Reading a nanobody interface, edit by edit

The starting design is a nanobody modelled against a response regulatory domain-containing protein from a Candidatus Lokiarchaeota archaeon. All structures here are computed, and every effect on binding is a judgement drawn from the predicted interface, with nothing measured.

Target: MVSIFIVEDDLSLQKLYEMMISTFGFKVVGKANNGKEAIEMYNALNNKPNVILMDHRMPVQNGLDTALILLKLKKPPKIIFTSADISIRSRALAIGGLTFLEKPFTVRALHNEIIKALAKS

Starting nanobody: QVQLQESGGGLVQAGGSLKLSCTASGLTFSNYIMGWFRQIARKKREFVASILGSGGGTNYLDSVKGRFIISRDDAKNTLYLQMNSLKPEDTAVYYCAAIDLDTTFFGNDNFAYWGQGTQVTVSS

Predicted complex (target, then binder):
Amino acid sequence: MVSIFIVEDDLSLQKLYEMMISTFGFKVVGKANNGKEAIEMYNALNNKPNVILMDHRMPVQNGLDTALILLKLKKPPKIIFTSADISIRSRALAIGGLTFLEKPFTVRALHNEIIKALAKS
Amino acid sequence: QVQLQESGGGLVQAGGSLKLSCTASGLTFSNYIMGWFRQIARKKREFVASILGSGGGTNYLDSVKGRFIISRDDAKNTLYLQMNSLKPEDTAVYYCAAIDLDTTFFGNDNFAYWGQGTQVTVSS
């Protein structure tokens, strides 16, 4: 089963992601409210997620800084960035993010990008 | 304007079968992910099965895979759930759902339409 880890500080949006991902038939294996919590939880997971949904603007530690740490791991995760701030798109992709979803996006766009991320090796 | 109405629930013995129907109005399946969810007493509503409006791709909860079959009839605008080899733990209220693929995700909590539910009871 496809597994998703959500990193998003807006609890209402986090719940919407979880419900939507469940209706796609994917499993939410973790939810973090900031980048520091995300790293702690990711490292604690026995089975690493197939995809991380990574927001950028979060308290404590932002998405770019979080992704920099995670993408340097021995087996780096697949990261889809989500942000209303288009100015970070080039940096997000340059550090190794698979793709960037500009908020607001459609249910269709999220589904498609997860499927594309799963197809990449 | 979107309305979903489930039917086909009832009482059945373990090992038996039921077929649920969900008639939809005010929508075109190609713009939606259609799905079945269930609520076991005093628990959160859980995903059971879904079918993509275009292309017909399906997905299932692991515990029902191989026993349940989701399908649709576009001419009747009707979603089905064939439930085979039913177990007492399948006892729940089953809900039809329509997820609008064109709904903007950010800032909109109303991306899904729900039916009223139909009771399925599996006796041992």
């Amino acid at each position: 089963m496809v597994s998703i880890f959500i990193v998003e500080d807006d609890l209402s949006l986090q719940k919407l992601y979880e419900m939507m991902i469940s209706t796609f038939g994917f499993k939410v294996v973790g939810k973090a409210n900031n980048g520091k919590e995300a790293i702690e939880m990711y490292n604690a997971l026995n089975n690493k997620p197939n995809v991380i949904l990574m927001d950028h603007r979060m308290p404590v530690q932002n998405g770019l800084d979080t992704a920099l740490i995670l993408l340097k791991l021995k087996k780096p995760p697949k990261i889809i960035f989500t942000s209303a701030d288009i100015s970070i798109r080039s940096r997000a992709l340059a550090i190794g993010g698979l793709t960037f979803l500009e908020k607001p996006f459609t249910v269709r766009a999220l589904h498609n990008e997860i499927i594309k991320a799963l197809a990449k090796s | 304007q979107v309305q979903l109405q489930e039917s086909g629930g009832g009482l059945v013995q373990a090992g038996g079968s039921l077929k649920l129907s969900c008639t939809a109005s005010g929508l075109t399946f190609s713009n939606y992910i259609m799905g079945w969810f269930r609520q076991i007493a005093r628990k959160k509503r859980e995903f059971v099965a879904s079918i993509l409006g275009s292309g017909g791709g399906t997905n299932y909860l692991d515990s029902v895979k191989g026993r349940f079959i989701i399908s649709r009839d576009d001419a009747k605008n009707t979603l089905y759930l064939q439930m085979n080899s039913l177990k007492p733990e399948d006892t729940a209220v089953y809900y039809c759902a329509a997820i609008d693929l064109d709904t903007t995700f950010f800032g909109n909590d109303n991306f899904a339409y729900w039916g009223q539910g139909t009771q399925v009871t599996v006796s041992s």

Numbering runs sequentially along each chain, without an antibody scheme. The binder's CDR3 covers a largely hydrophobic helical surface, with I99, F105 and F111 gathered around target M20. Its backbone hydrogen-bonds to target F105, V107 and R108, and its D102 forms a salt bridge with R108. CDR1, CDR2 and framework residues meet target S22 to G25. This design is the current lead at the outset.

1. What does L52Y + F106S do? In CDR2, L52 makes no steady contact, while F106 in CDR3 lies against target L13, K103 and P104. Result: The candidate is predicted to be beneficial and becomes the current lead. Y52 reaches target H111, and S106 only grazes target L16. The large ring at 106 seems dispensable, though neither edit can be credited alone.

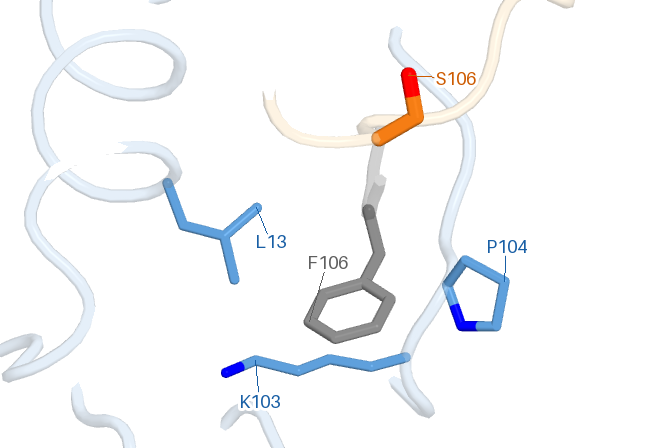
F106S beside target L13, K103 and P104, with the old side chain gray, the new one orange and target residues blue. In every panel, a dashed line is a polar contact in that particular model; the text counts only contacts that most of the models share.

2. How does L101F + F105H fare? L101 rests on target R108 and makes backbone hydrogen bonds there. Binder F105 sits among target L16, Y17, M20, V107 and L110. Result: The predicted effect is negative, and the complex cannot be modelled with confidence. A polar histidine may suit this greasy pocket poorly, but L101F could also contribute.

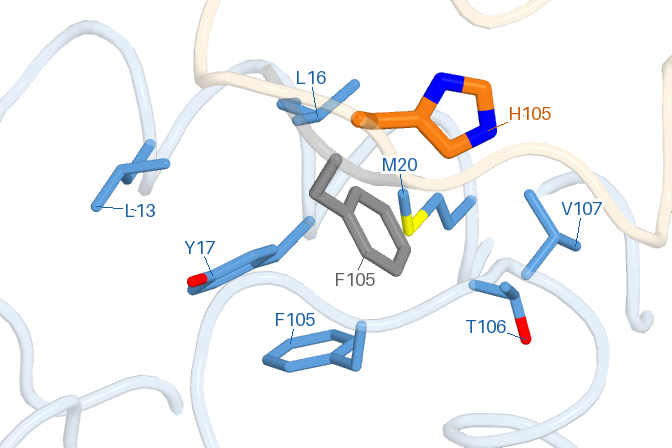
F105H with target L13, L16, Y17, M20 and F105 to V107.

3. What follows from I99L + L101I + F111S? I99 contacts target M20, T23 and V107, L101 contacts R108, and F111 covers L16, M19 and M20. Result: This is predicted to be deleterious, with no reliable binding arrangement. Serine would remove much of the hydrophobic cover at 111, one plausible cause among three edits.

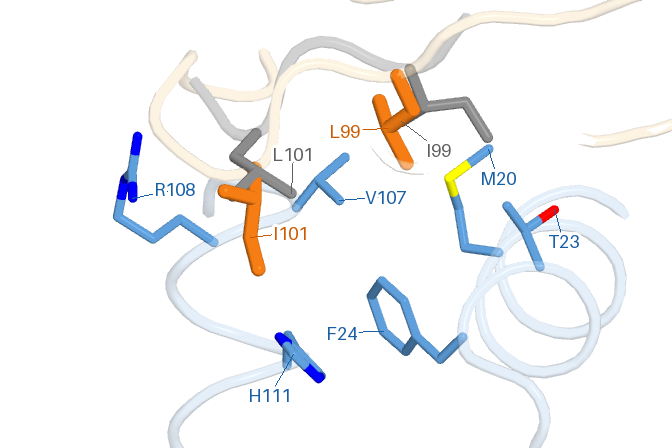
I99L and L101I laid onto the earlier design's pose, near target M20, T23, V107 and R108.

4. What about D102E + F105L? D102 pairs with target R108, and binder F105 fills the pocket around target Y17 and M20. Result: The predicted effect is positive, and both edits are carried forward. E102 keeps the salt bridge and also lies along the arginine, while L105 retains the phenylalanine's contacts. The pocket apparently needs no aromatic ring, and the longer acid may fit better, but their shares are unresolved.

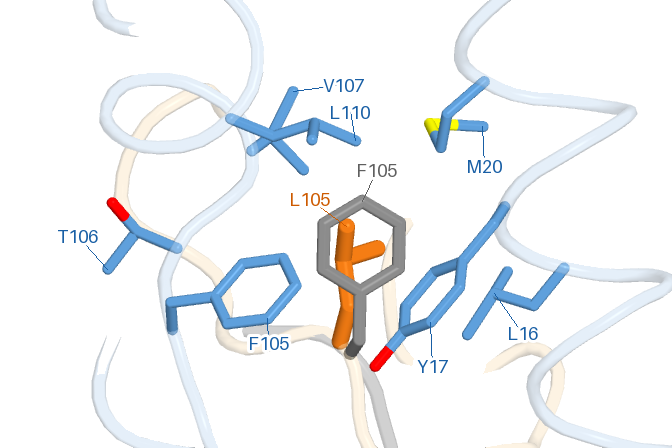
F105L among target L16, Y17, M20, V107 and L110.

5. Does Y52L + N59S change anything? Y52 now only brushes target H111, and N59, also in CDR2, lies against target G25. Result: The candidate is predicted to be neutral and is not kept. L52 has no lasting contact, while S59 hydrogen-bonds to the G25 backbone. Either both edits matter little or they offset each other.

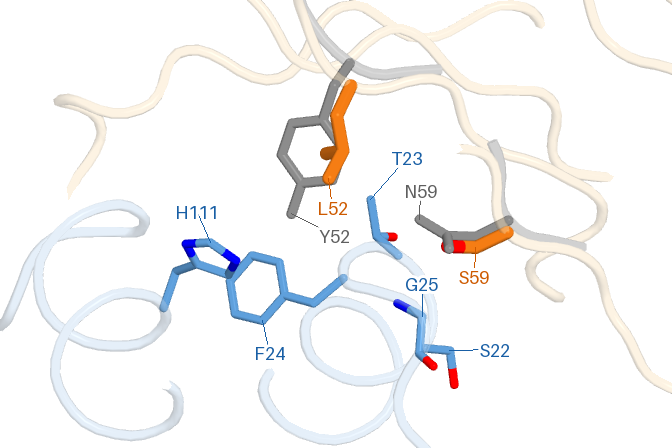
N59S and Y52L with target S22 to G25 and H111.

6. What is the effect of F111L? The binder's ring covers target L16, M19 and M20. Result: The edit is predicted to be neutral, so F111 stays. Leucine reaches the same residues, suggesting that this patch wants nonpolar bulk, aromatic or not.

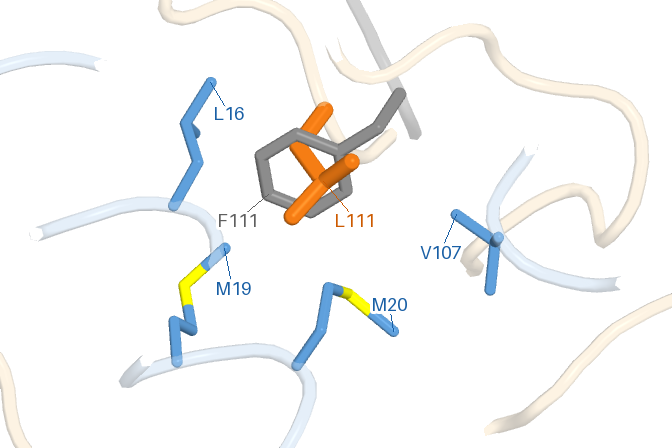
F111L beside target L16, M19, M20 and V107.

7. Does D109S matter? This CDR3 aspartate has no consistent target contact. Result: The edit is predicted to be beneficial and joins the current lead. S109 settles against target L16, binder I33 reaches target H111, and the framework contacts shift. Removing a charge beside a hydrophobic surface probably lets the loop sit closer.

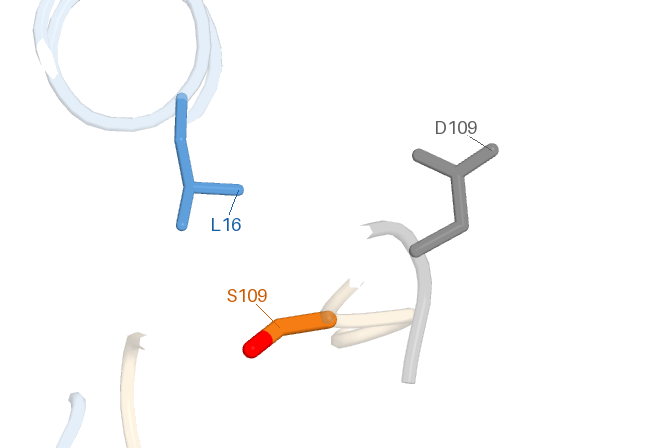
D109S next to target L16.

8. How does L101V compare? L101 leans on target V107 and R108, with a backbone hydrogen bond to the latter. Result: The predicted effect is negative. Valine keeps the R108 interactions but loses contact with V107, so it is probably too short.

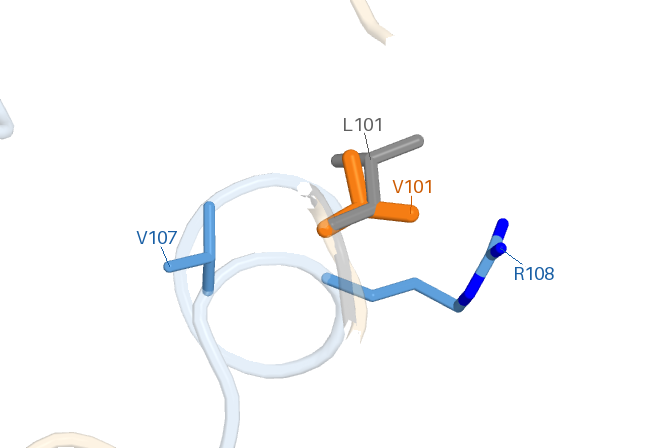
L101V with target V107 and R108.

9. What comes of I33V + E102L + S106M? I33 in CDR1 touches target F24 and H111, E102 makes the salt bridge with R108, and S106 skims L13 and L16. Result: The candidate is predicted to be strongly deleterious. V33 loses its contacts and L102 cannot pair with the arginine, although M106 reaches target P104. Binder K44 also ends up near the like-charged target K31. The lost salt bridge and packing are likely causes, but cannot be separated.

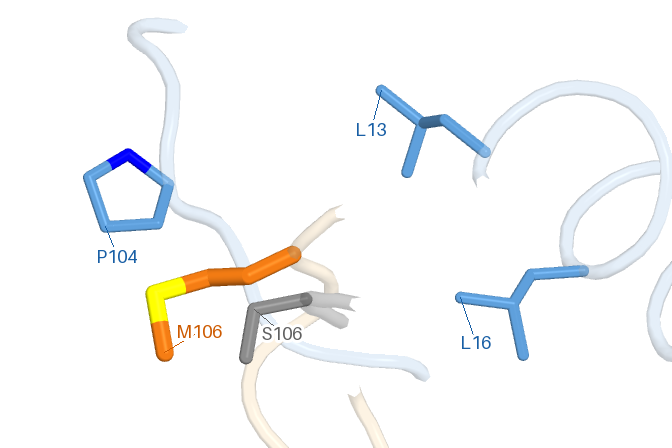
S106M near target L13, L16 and P104.

10. What happens with N59D? In the current lead, N59 hydrogen-bonds to the backbone of target F24 and G25. Result: The edit is predicted to be deleterious. D59 loses those bonds and hardly reaches F24. Asparagine and serine can both donate a hydrogen bond to a backbone carbonyl, whereas a charged aspartate cannot, which may explain the loss.

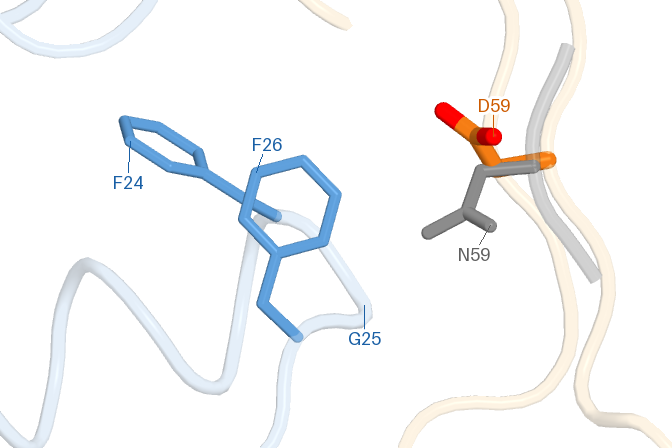
N59D beside target F24, G25 and F26.

11. What does S30A do? This CDR1 serine has only marginal contact with target R108. Result: The predicted effect is neutral, and the edit is dropped. Alanine is equally peripheral, so the hydroxyl seems to add little.

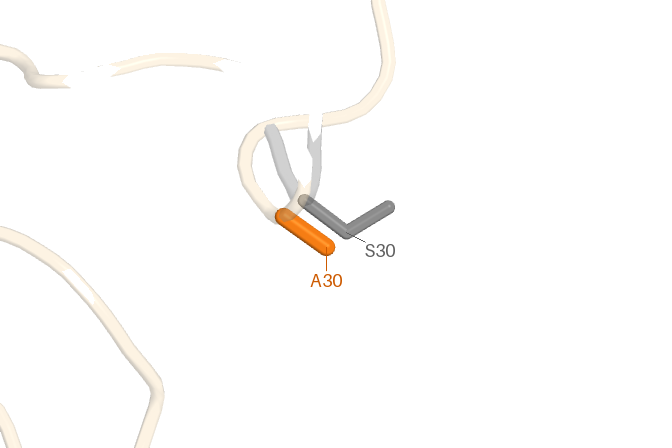
S30A, with no target residue close enough to be drawn.

12. How does F111Y fare? F111 now contacts target L16, M19, M20 and T23. Result: The predicted effect is negative. Tyrosine keeps all but T23, while binder S109 leaves target L16 and binder N59 loses its bond to target G25. Since leucine is tolerated, the added hydroxyl may be too polar or take too much room.

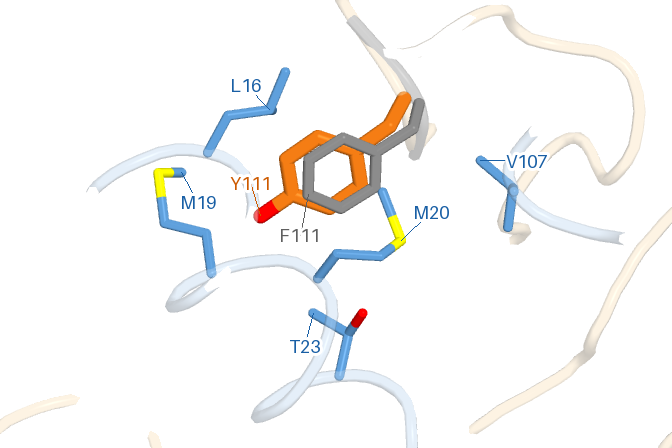
F111Y with target L16, M19, M20, T23 and V107.

13. What about Y52H? The tyrosine rests against target H111. Result: Histidine is predicted to be beneficial and is carried forward. It makes only light contact with target R108 and H111, so the contacts do not explain the gain.

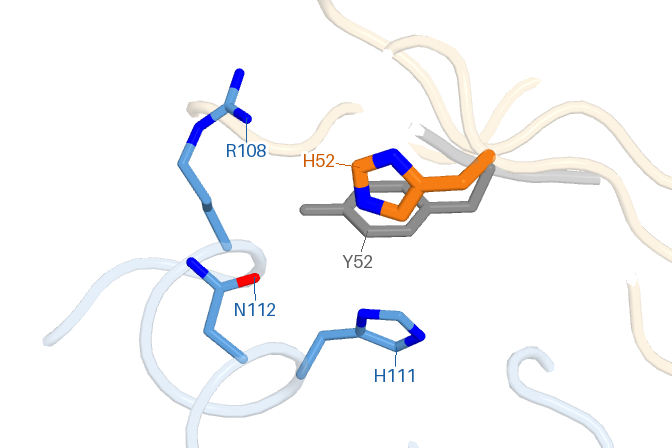
Y52H near target R108, H111 and N112.

14. What follows from H52Y + T104E? H52 lightly touches target R108 and H111, and T104 in CDR3 lies on target P104. Result: The pair is predicted to be deleterious. Y52 returns to H111, and E104 still meets P104. Undoing the previous gain could account for this, leaving the effect of glutamate uncertain.

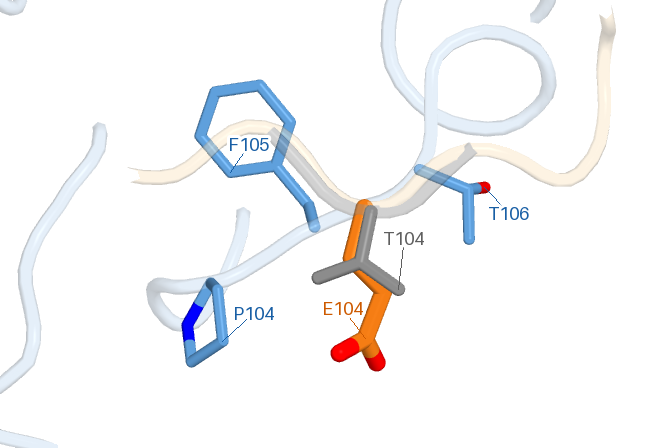
T104E beside target P104, F105 and T106.

15. What does D100I + L101W + G107P bring? In CDR3, D100 grazes target V107, L101 contacts R108, and G107 brushes L13 and L16. Result: The predicted effect is positive, making this the current lead. W101 spans target V107, R108 and H111 and keeps the backbone bond. P107 rests on target L13, while I100 stays peripheral. Broader packing, a stiffer loop or the removed charge could each help.

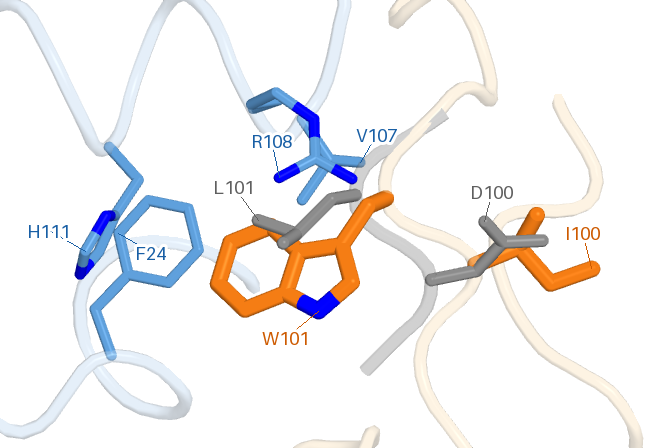
L101W and D100I with target F24, V107, R108 and H111.

16. How does S50T + S109D compare? S50 in CDR2 touches target T23 and hydrogen-bonds to its backbone, while S109 skims target L16. Result: The candidate is predicted to be deleterious. T50 keeps the serine's interactions, but D109 loses touch with the target. The restored charge is the likelier cause, given candidate 7, though threonine is not tested alone.

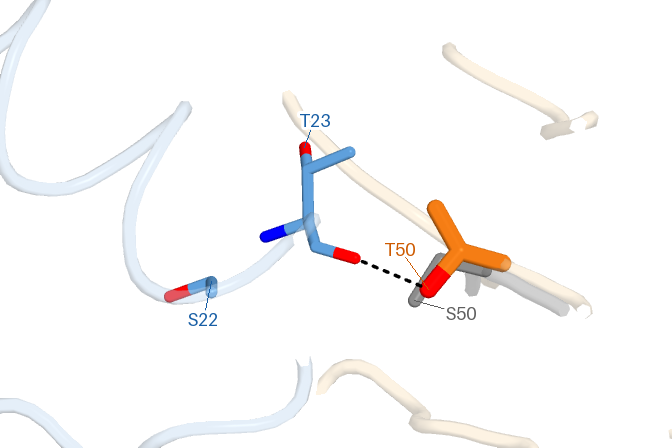
S50T beside target S22 and T23.

The best design is candidate 15, which carries L52H + D100I + L101W + D102E + F105L + F106S + G107P + D109S. Its interface is modelled with confidence, and its predicted effect relative to the start is strongly positive.

Final nanobody: QVQLQESGGGLVQAGGSLKLSCTASGLTFSNYIMGWFRQIARKKREFVASIHGSGGGTNYLDSVKGRFIISRDDAKNTLYLQMNSLKPEDTAVYYCAAIIWETTLSPNSNFAYWGQGTQVTVSS

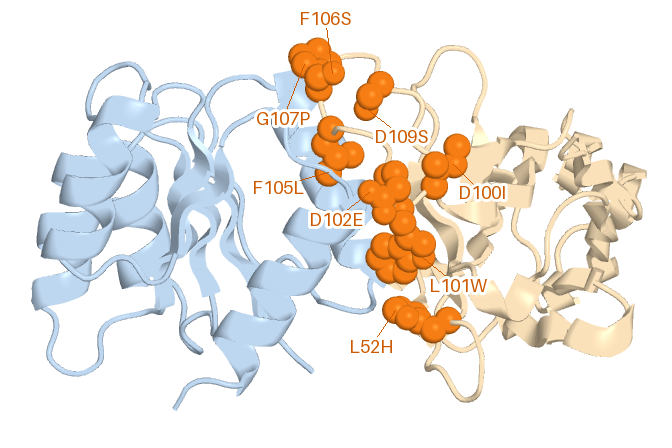
The whole final complex, with the target pale blue, the binder pale orange and side chains that differ from the start as orange spheres.

For this target, the predictions favor a hydrophobic CDR3 held by backbone hydrogen bonds to target F105, V107 and R108. Binder positions 105 and 111 suit leucine or phenylalanine against the surface around target L16 and M20. Position 101 suits a side chain long enough to reach target V107, with tryptophan in the best design, and an acid at 102 pairs with target R108. Around target S22 to G25, the favored design has isoleucines at 33 and 99, framework F47, hydrogen-bond donors at 50 and 59, and histidine at 52, which in the final model bonds to the target F24 backbone.

The predictions argue against aspartate at 59 or 109, valine at 101 and tyrosine at 111. Less certainly, because those edits come in groups, they also disfavor histidine at 105, serine at 111, and losing the acid at 102 or the reach of I33.